Substitutions in a minibinder against a CpXC domain

The surface this binder covers, on a CpXC domain-containing protein from Chloroflexota, is an exposed strand edge beside a hydrophobic patch with a polar rim. The 74-residue minibinder pairs its own strand with that edge and lays its third helix across the patch. Every complex here is a computer model, and every binding outcome is predicted rather than measured.

Target: MPQTQIACPRCKQMISANVEQLFDVTADPQAKQRMLSGQSNFARCPHCGYQGRLATPVVYHDNANELLLTFFRPN

Starting binder: MSKEEFKKELDELIEELNSDGMSFHAHPNYDKFPDPFKLLREIRKILKKDISSEDKIMEIMIVIIKFEDEYENN

Predicted complex (target, then binder):
């Protein structure tokens, strides 16, 4: 699973996290299981011990089941 | 419960969540949800938890996906 370099929300040091903004079930059948696992978009900082959910925008789209879920933090 | 009532109840719960400054939107096919009362009850339980809004949104997304998945796979 590809990891992205982000700044830790607490200490600002660069860390790796699994960041996924688009979960398109038709294009990637495994996207549903990744969403259900709850493991995406979560930061664990080895430097300061921060753990938390990232507020990155997310779109979950399952066209066959006509389900669209979207989330973002406006600020 | 009617489709219109289900949509209204779900939209009200989502608005409660978004009053904390998040923008979460759910667009399900209301004809395909097998148990709207149970879904709404689970969402209400999540909203009462002492966890972040981001964690609440993730849990709500998972619950919606699981309820619809159970309907389509039966």
């Amino acid at each position: 699973m590809p990891q992205t370099q982000i700044a830790c929300p607490r200490c600002k040091q660069m860390i790796s996290a699994n960041v996924e903004q688009l979960f398109d079930v038709t294009a990637d059948p495994q996207a549903k299981q990744r969403m259900l696992s709850g493991q995406s978009n979560f930061a664990r900082c080895p430097h300061c011990g921060y753990q938390g959910r990232l507020a990155t925008p997310v779109v979950y789209h399952d066209n066959a089941n006509e389900l669209l879920l979207t989330f973002f933090r406006p600020n | 419960m009617s489709k219109e009532e289900f949509k209204k109840e779900l939209d009200e719960l989502i608005e409660e969540l978004n009053s904390d400054g998040m923008s979460f939107h759910a667009h399900p096919n209301y004809d395909k949800f097998p148990d709207p009362f149970k879904l709404l009850r689970e969402i209400r339980k999540i909203l009462k938890k002492d966890i972040s809004s981001e964690d609440k949104i993730m849990e709500i997304m998972i619950v919606i996906i699981k309820f619809e998945d159970e309907y389509e796979n039966n």

Each step alters the baseline, the best design so far. Substituted residues belong to the binder, and the partners they touch belong to the target.

The first step combines Phe24→Leu and His25→Tyr in the strand with Ile65→Leu in the third helix. Phe24 rests on Phe71, His25 makes a backbone hydrogen bond with Thr70, and Ile65 sits among the target's Lys32, Leu36, Tyr60 and Leu69. As a result of these substitutions, much predicted affinity is lost. Tyr25 keeps the bond and reaches Phe72, and Leu65 trades Lys32 for Met35, but Leu24 only grazes Phe71. Losing the aromatic pairing is a plausible cause.

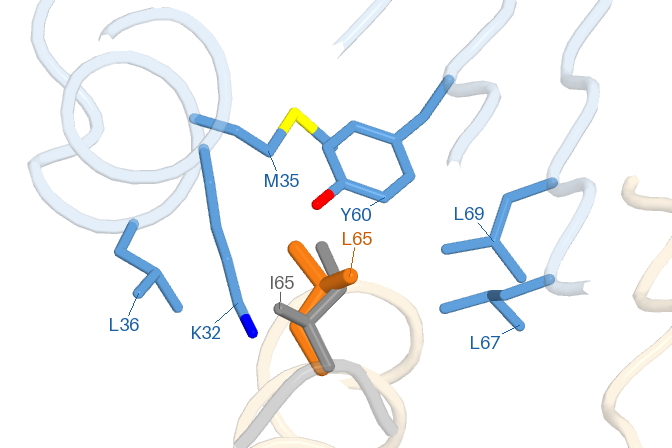
Ile65→Leu, with the old side chain gray, the new one orange and target residues, including Met35, Leu36, Tyr60 and Leu69, blue. Throughout, dashed lines are the polar contacts of just the one model drawn; the discussion ignores those that don't recur across predictions.

Next come Ala26→Val, at a strand residue that skims Leu68 and Leu69, and Met61→Ile, at a helix residue lying against Met35 and Leu69. The variant is expected to keep roughly the baseline's affinity. Val26 meets Leu69 and Ile61 adds Phe71, but hydrophobic contacts disappear elsewhere, so the packing seems merely redistributed.

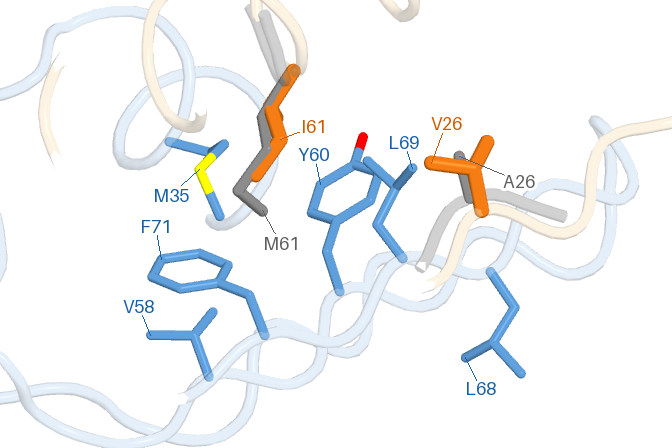
Met61→Ile and Ala26→Val near the target's Met35, Leu69 and Phe71.

Phe33→Tyr and Phe37→Lys change residues with no stable target contact, while Glu68→Asp shortens a helix residue touching Asn65 and Leu67. The prediction for this set is affinity-neutral. Tyr33 brushes Leu67, and Lys37 finds no partner. Asp68 keeps both contacts, and its negative charge appears tolerated despite lying near the target's Asp62.

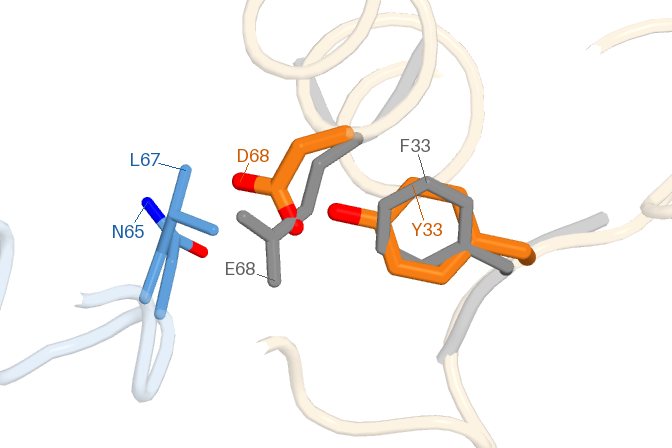
Glu68→Asp and Phe33→Tyr beside the target's Asn65 and Leu67.

The following step makes Met22→Ile, His27→Lys and Ser53→Arg. Met22, in a loop, leans on Phe71 and Arg73, His27 touches Leu68 and bonds to its backbone, and Ser53 has no regular partner. With these changes, modeled affinity is neither gained nor lost. Ile22 and Lys27 preserve the old contacts, probably because one stays hydrophobic and the other bonds through its main chain. The binder's Arg53 remains unengaged.

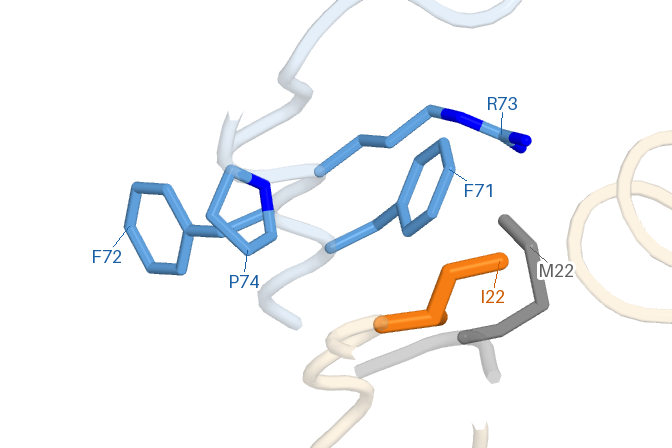
Met22→Ile beside the target's Phe71 and Arg73.

Ser23→Leu is paired with Glu54→Asp. Ser23 bonds to the backbone of Phe72 and touches Phe72 and Pro74. Glu54, in the helix, lies against the target's Arg53 and Ala55 and forms a salt bridge with Arg73. This variant is predicted to hold about the same affinity. Leu23 repeats the serine's contacts, and the shorter Asp54 keeps only the bridge, suggesting that the glutamate's packing is dispensable.

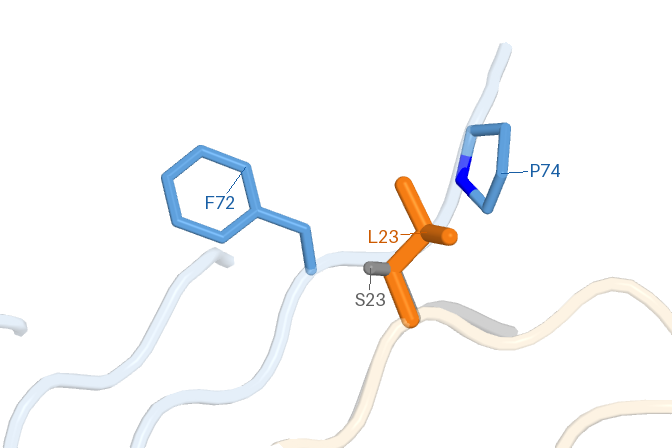
Ser23→Leu next to the target's Phe72 and Pro74.

Met22→Trp, Lys32→Asp and Glu68→Phe follow. Met22 contacts Phe71 and Arg73, the binder's Lys32 hovers by the target's Ala64, Asn65 and Glu66, and Glu68 touches Asn65 and Leu67. The computed verdict is affinity-reducing. Trp22 spreads onto Ala55 and Phe72, but Asp32 disengages and Phe68 loses Asn65. An acid near Glu66 and a ring on the polar rim may both be poor matches.

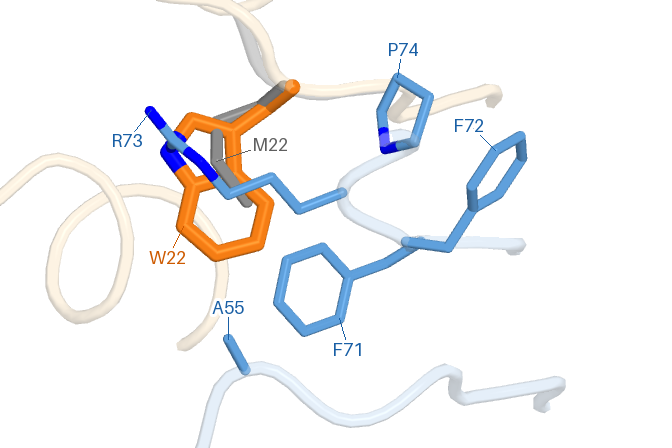
Met22→Trp among the target's Ala55, Phe71, Phe72 and Arg73.

Ile64→Ala and Asp69→Trp alter the helix, where Ile64 covers Leu67 and Leu69 and Asp69 forms a salt bridge with the target's Lys32. As a result, predicted affinity is lost. Ala64 reaches only Leu69, and Trp69 hardly meets the lysine. Less hydrophobic cover, the missing charge pair or both could be responsible.

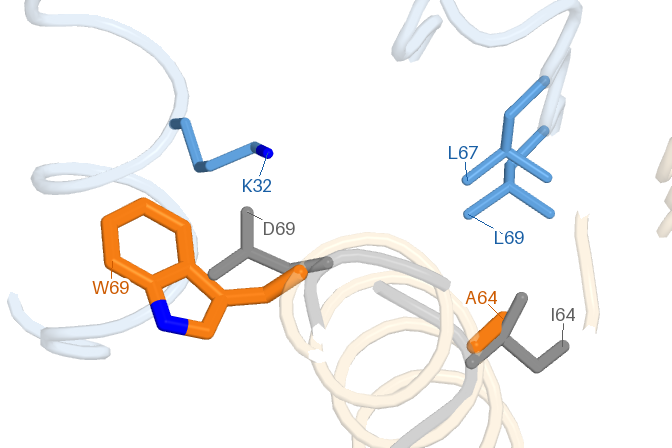
Ile64→Ala and Asp69→Trp with the target's Lys32, Leu67 and Leu69.

Ile64→Glu revisits the position over those leucines, alongside Glu72→Ile at a helix residue touching Asn65. The variant is expected to lose a great deal of affinity. Glu64 scarcely reaches the leucines, Ile72 has no lasting contact, and the binder shifts, breaking the salt bridge from its Asp55 to the target's Arg53. A charge is probably costly on such a greasy surface.

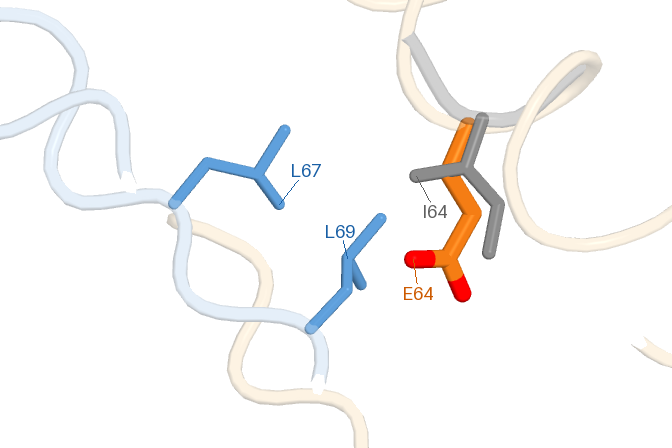
Ile64→Glu facing the target's Leu67 and Leu69.

Glu54→Leu replaces the residue that meets Arg53, Ala55 and Arg73, and Ile62→Val trims a helix residue resting on Leu36. In the model, this pair is affinity-neutral. Val62 still touches Leu36. Leu54 keeps Arg53 and Ala55 and adds Phe71, so hydrophobic contact may make up for the lost salt bridge.

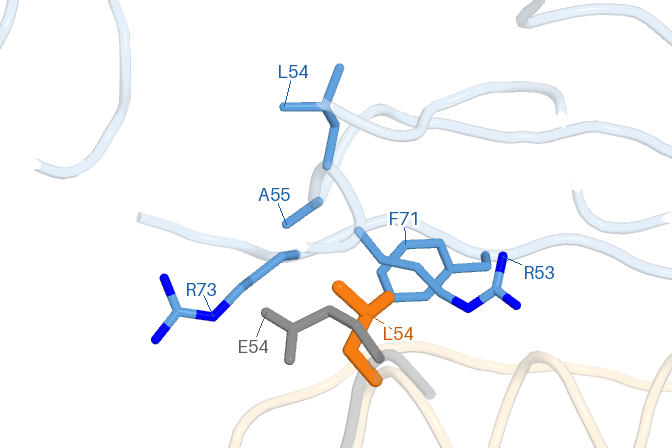
Glu54→Leu near the target's Arg53, Ala55, Phe71 and Arg73.

Another step joins Met22→Lys, Ala26→Gly and Lys32→Glu. Met22 lies on Phe71 and Arg73, Ala26 skims Leu68 and Leu69, and the binder's Lys32 lightly meets Ala64 through Glu66. With this combination, predicted affinity falls sharply. Lys22 brings positive charge close to Arg73, Glu32 disengages, and the binder's Asn29 loses its backbone bond to Glu66. Repulsion at both ends of the strand may be compounded by glycine's flexibility in the middle.

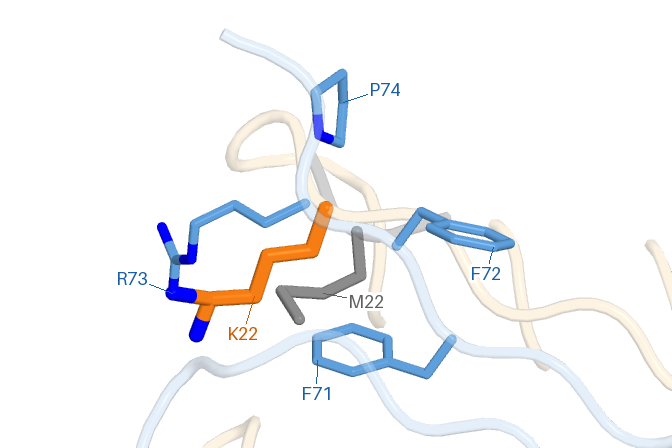
Met22→Lys beside the target's Phe71 and Arg73.

Pro28→Val, Met58→Tyr and Ile62→Thr come next. Pro28, in the strand, just reaches Glu66 and Leu67, Met58 in the helix contacts Met35 and Arg53, and Ile62 rests on Leu36. The variant is predicted to gain affinity and becomes the baseline. Val28 settles against Leu67, and Thr62 keeps Leu36. Tyr58 retains the methionine's partners, adds Phe71 and hydrogen-bonds to Asn41. A ring with a polar tip seems suited to this mixed surface, though no substitution can be credited alone.

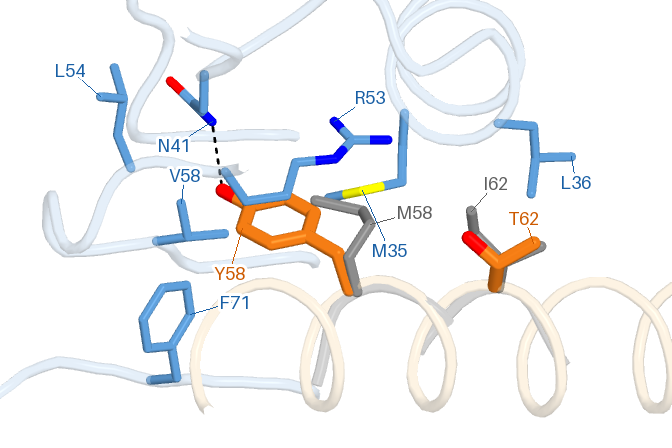
Met58→Tyr and Ile62→Thr with the target's Met35, Leu36, Asn41, Arg53 and Phe71.

On this baseline, Phe24→Leu is tried with Lys32→Met. Phe24 rests on Phe71, and the binder's Lys32 now hydrogen-bonds to Asn65. The pair is computed to be affinity-reducing. Leu24 again makes only glancing contact, and Met32 touches Asn65 without the bond. Either loss could explain the decline.

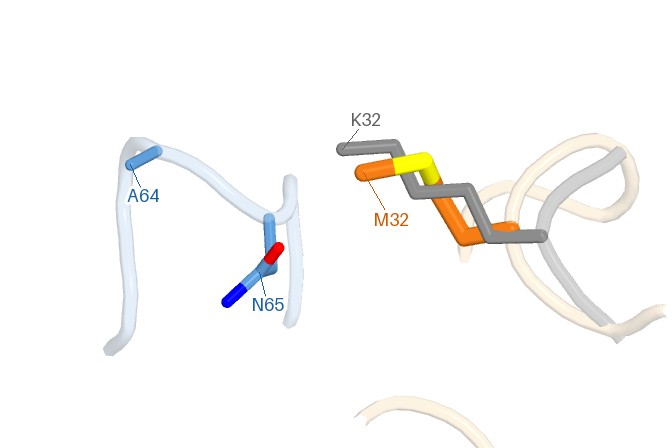
Lys32→Met beside the target's Ala64 and Asn65.

Phe24→Arg and Ala26→Val change the strand residues that lie on Phe71 and brush Leu68 and Leu69, respectively. As a result, modeled affinity drops steeply. Arg24 still touches Phe71 and Val26 meets Leu69, but the binder's Met22 leaves Phe71 and its Glu54 loses the bridge to Arg73. Since Val26 was tolerated earlier, the likelier cause is a charge replacing the aromatic ring.

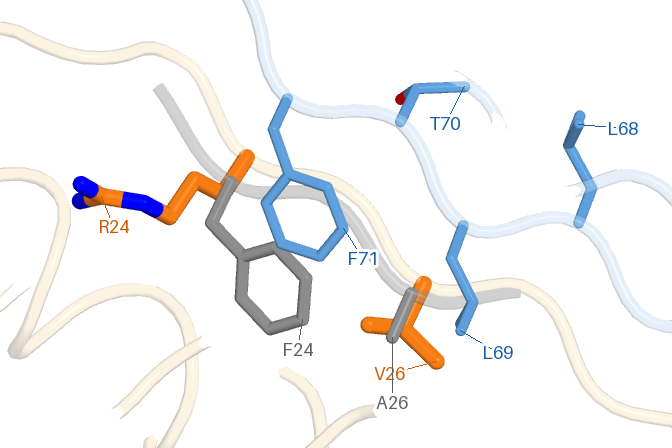
Phe24→Arg and Ala26→Val along the target's Leu68, Leu69, Thr70 and Phe71.

Phe33→Ile alters a loop residue with no consistent target contact, and Glu68→Gln a helix residue that now touches just Asn65. This variant is expected to gain affinity, and both substitutions join the baseline. Gln68 contacts Asn65 and Leu67, while the binder's Val28 leaves Leu67. Removing a negative charge near the target's Asp62 while staying polar may help. Ile33 remains off the target, though it could act indirectly.

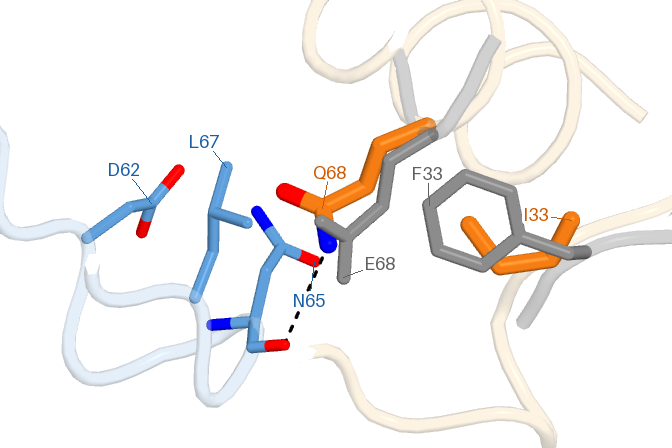
Glu68→Gln and Phe33→Ile near the target's Asp62, Asn65 and Leu67.

Glu15→Asp, in the first helix, and Tyr30→Met, in a loop, both replace residues outside the interface. The predicted effect is affinity-neutral. Neither new residue engages the target, which probably explains the result, although the binder's Gln68 picks up a hydrogen bond to Asn65.

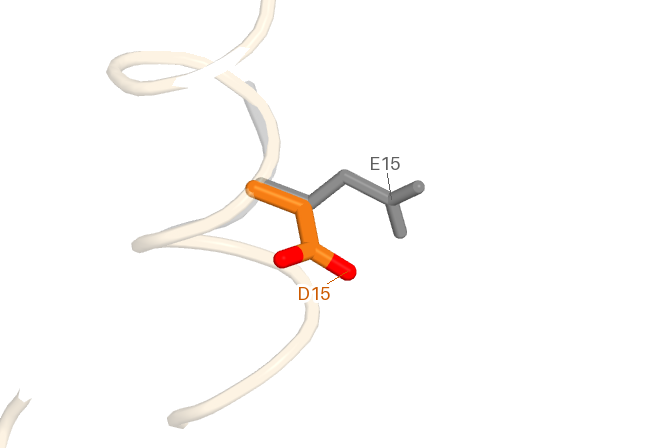
Glu15→Asp, with no target residue close enough to be drawn.

Met22→Glu, Phe24→Leu and His27→Gln are made together. Met22 meets Phe71 and Arg73, Phe24 rests on Phe71, and His27 bonds to the Leu68 backbone. With these substitutions, computed affinity is lost. Glu22 gains a salt bridge to Arg73 and Gln27 keeps the backbone bond, but Leu24 leaves Phe71 altogether. Every variant lacking Phe24 fares worse, which points to that ring, although it is never changed alone.

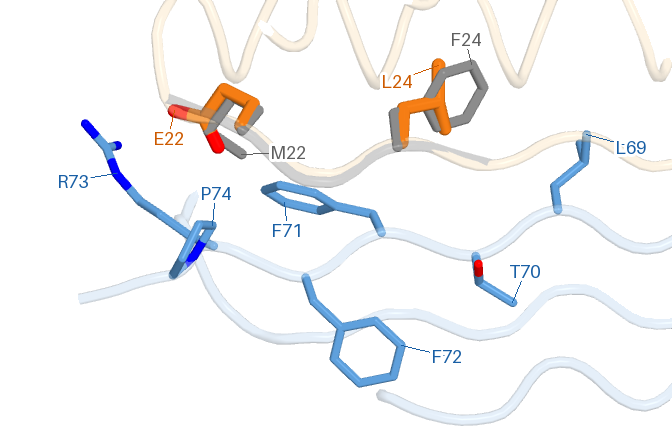
Met22→Glu and Phe24→Leu near the target's Thr70, Phe71 and Arg73.

Glu54→Ala removes the side chain that meets Arg53, Ala55 and Arg73, while Ile57→Trp enlarges a helix residue lying on Phe71. The variant is predicted to lose affinity. Ala54 keeps only Arg53. Trp57 spreads across Leu69, Thr70 and Phe71, and the binder's Tyr58 loses Phe71. The tryptophan may crowd its neighbor, and alanine, unlike aspartate or leucine, offers neither a bridge nor much packing.

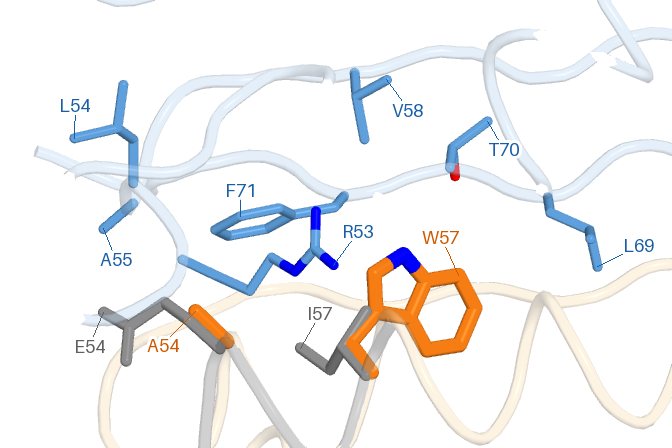
Glu54→Ala and Ile57→Trp with the target's Arg53, Leu69, Phe71 and Arg73.

The best design overall carries Pro28→Val, Phe33→Ile, Met58→Tyr, Ile62→Thr and Glu68→Gln. It is predicted to bind far better than the starting binder, with a confidently modeled interface.

Final binder: MSKEEFKKELDELIEELNSDGMSFHAHVNYDKIPDPFKLLREIRKILKKDISSEDKIYEIMTVIIKFQDEYENN

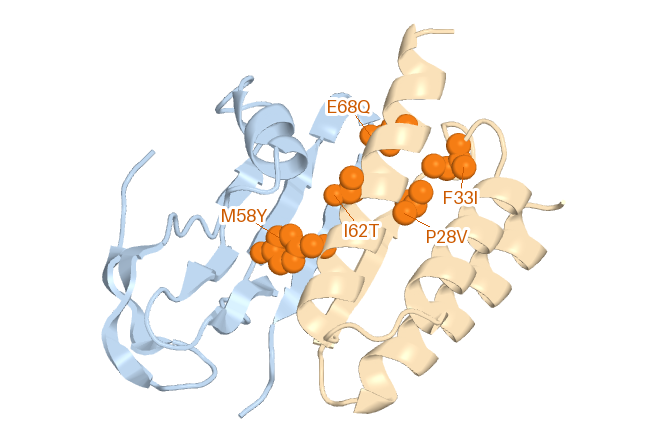
The final complex, with the target pale blue, the binder pale orange and side chains that differ from the start as orange spheres.

The predictions favor a binder strand that bonds to the target's Leu68, Thr70 and Phe72 through its backbone, with some freedom of side chain at binder positions 23 and 27. Around the target's Phe71, they favor phenylalanine at binder position 24, moderately sized hydrophobic residues at 22 and 57, and tyrosine at 58, which also reaches the target's Asn41. The patch formed by the target's Met35, Leu36, Leu67 and Leu69 suits aliphatic side chains at binder positions 61, 64 and 65.

At the rim, the models favor the binder's Lys32 and Gln68 near the target's Asn65, an acid at 69 facing the target's Lys32, and an acid or leucine at 54. They disfavor replacing Phe24, shrinking or charging Ile64, putting an acid at binder position 32 or a positive charge beside the target's Arg73, and adding tryptophan merely for bulk. Since substitutions always come in groups, each of these preferences is an inference.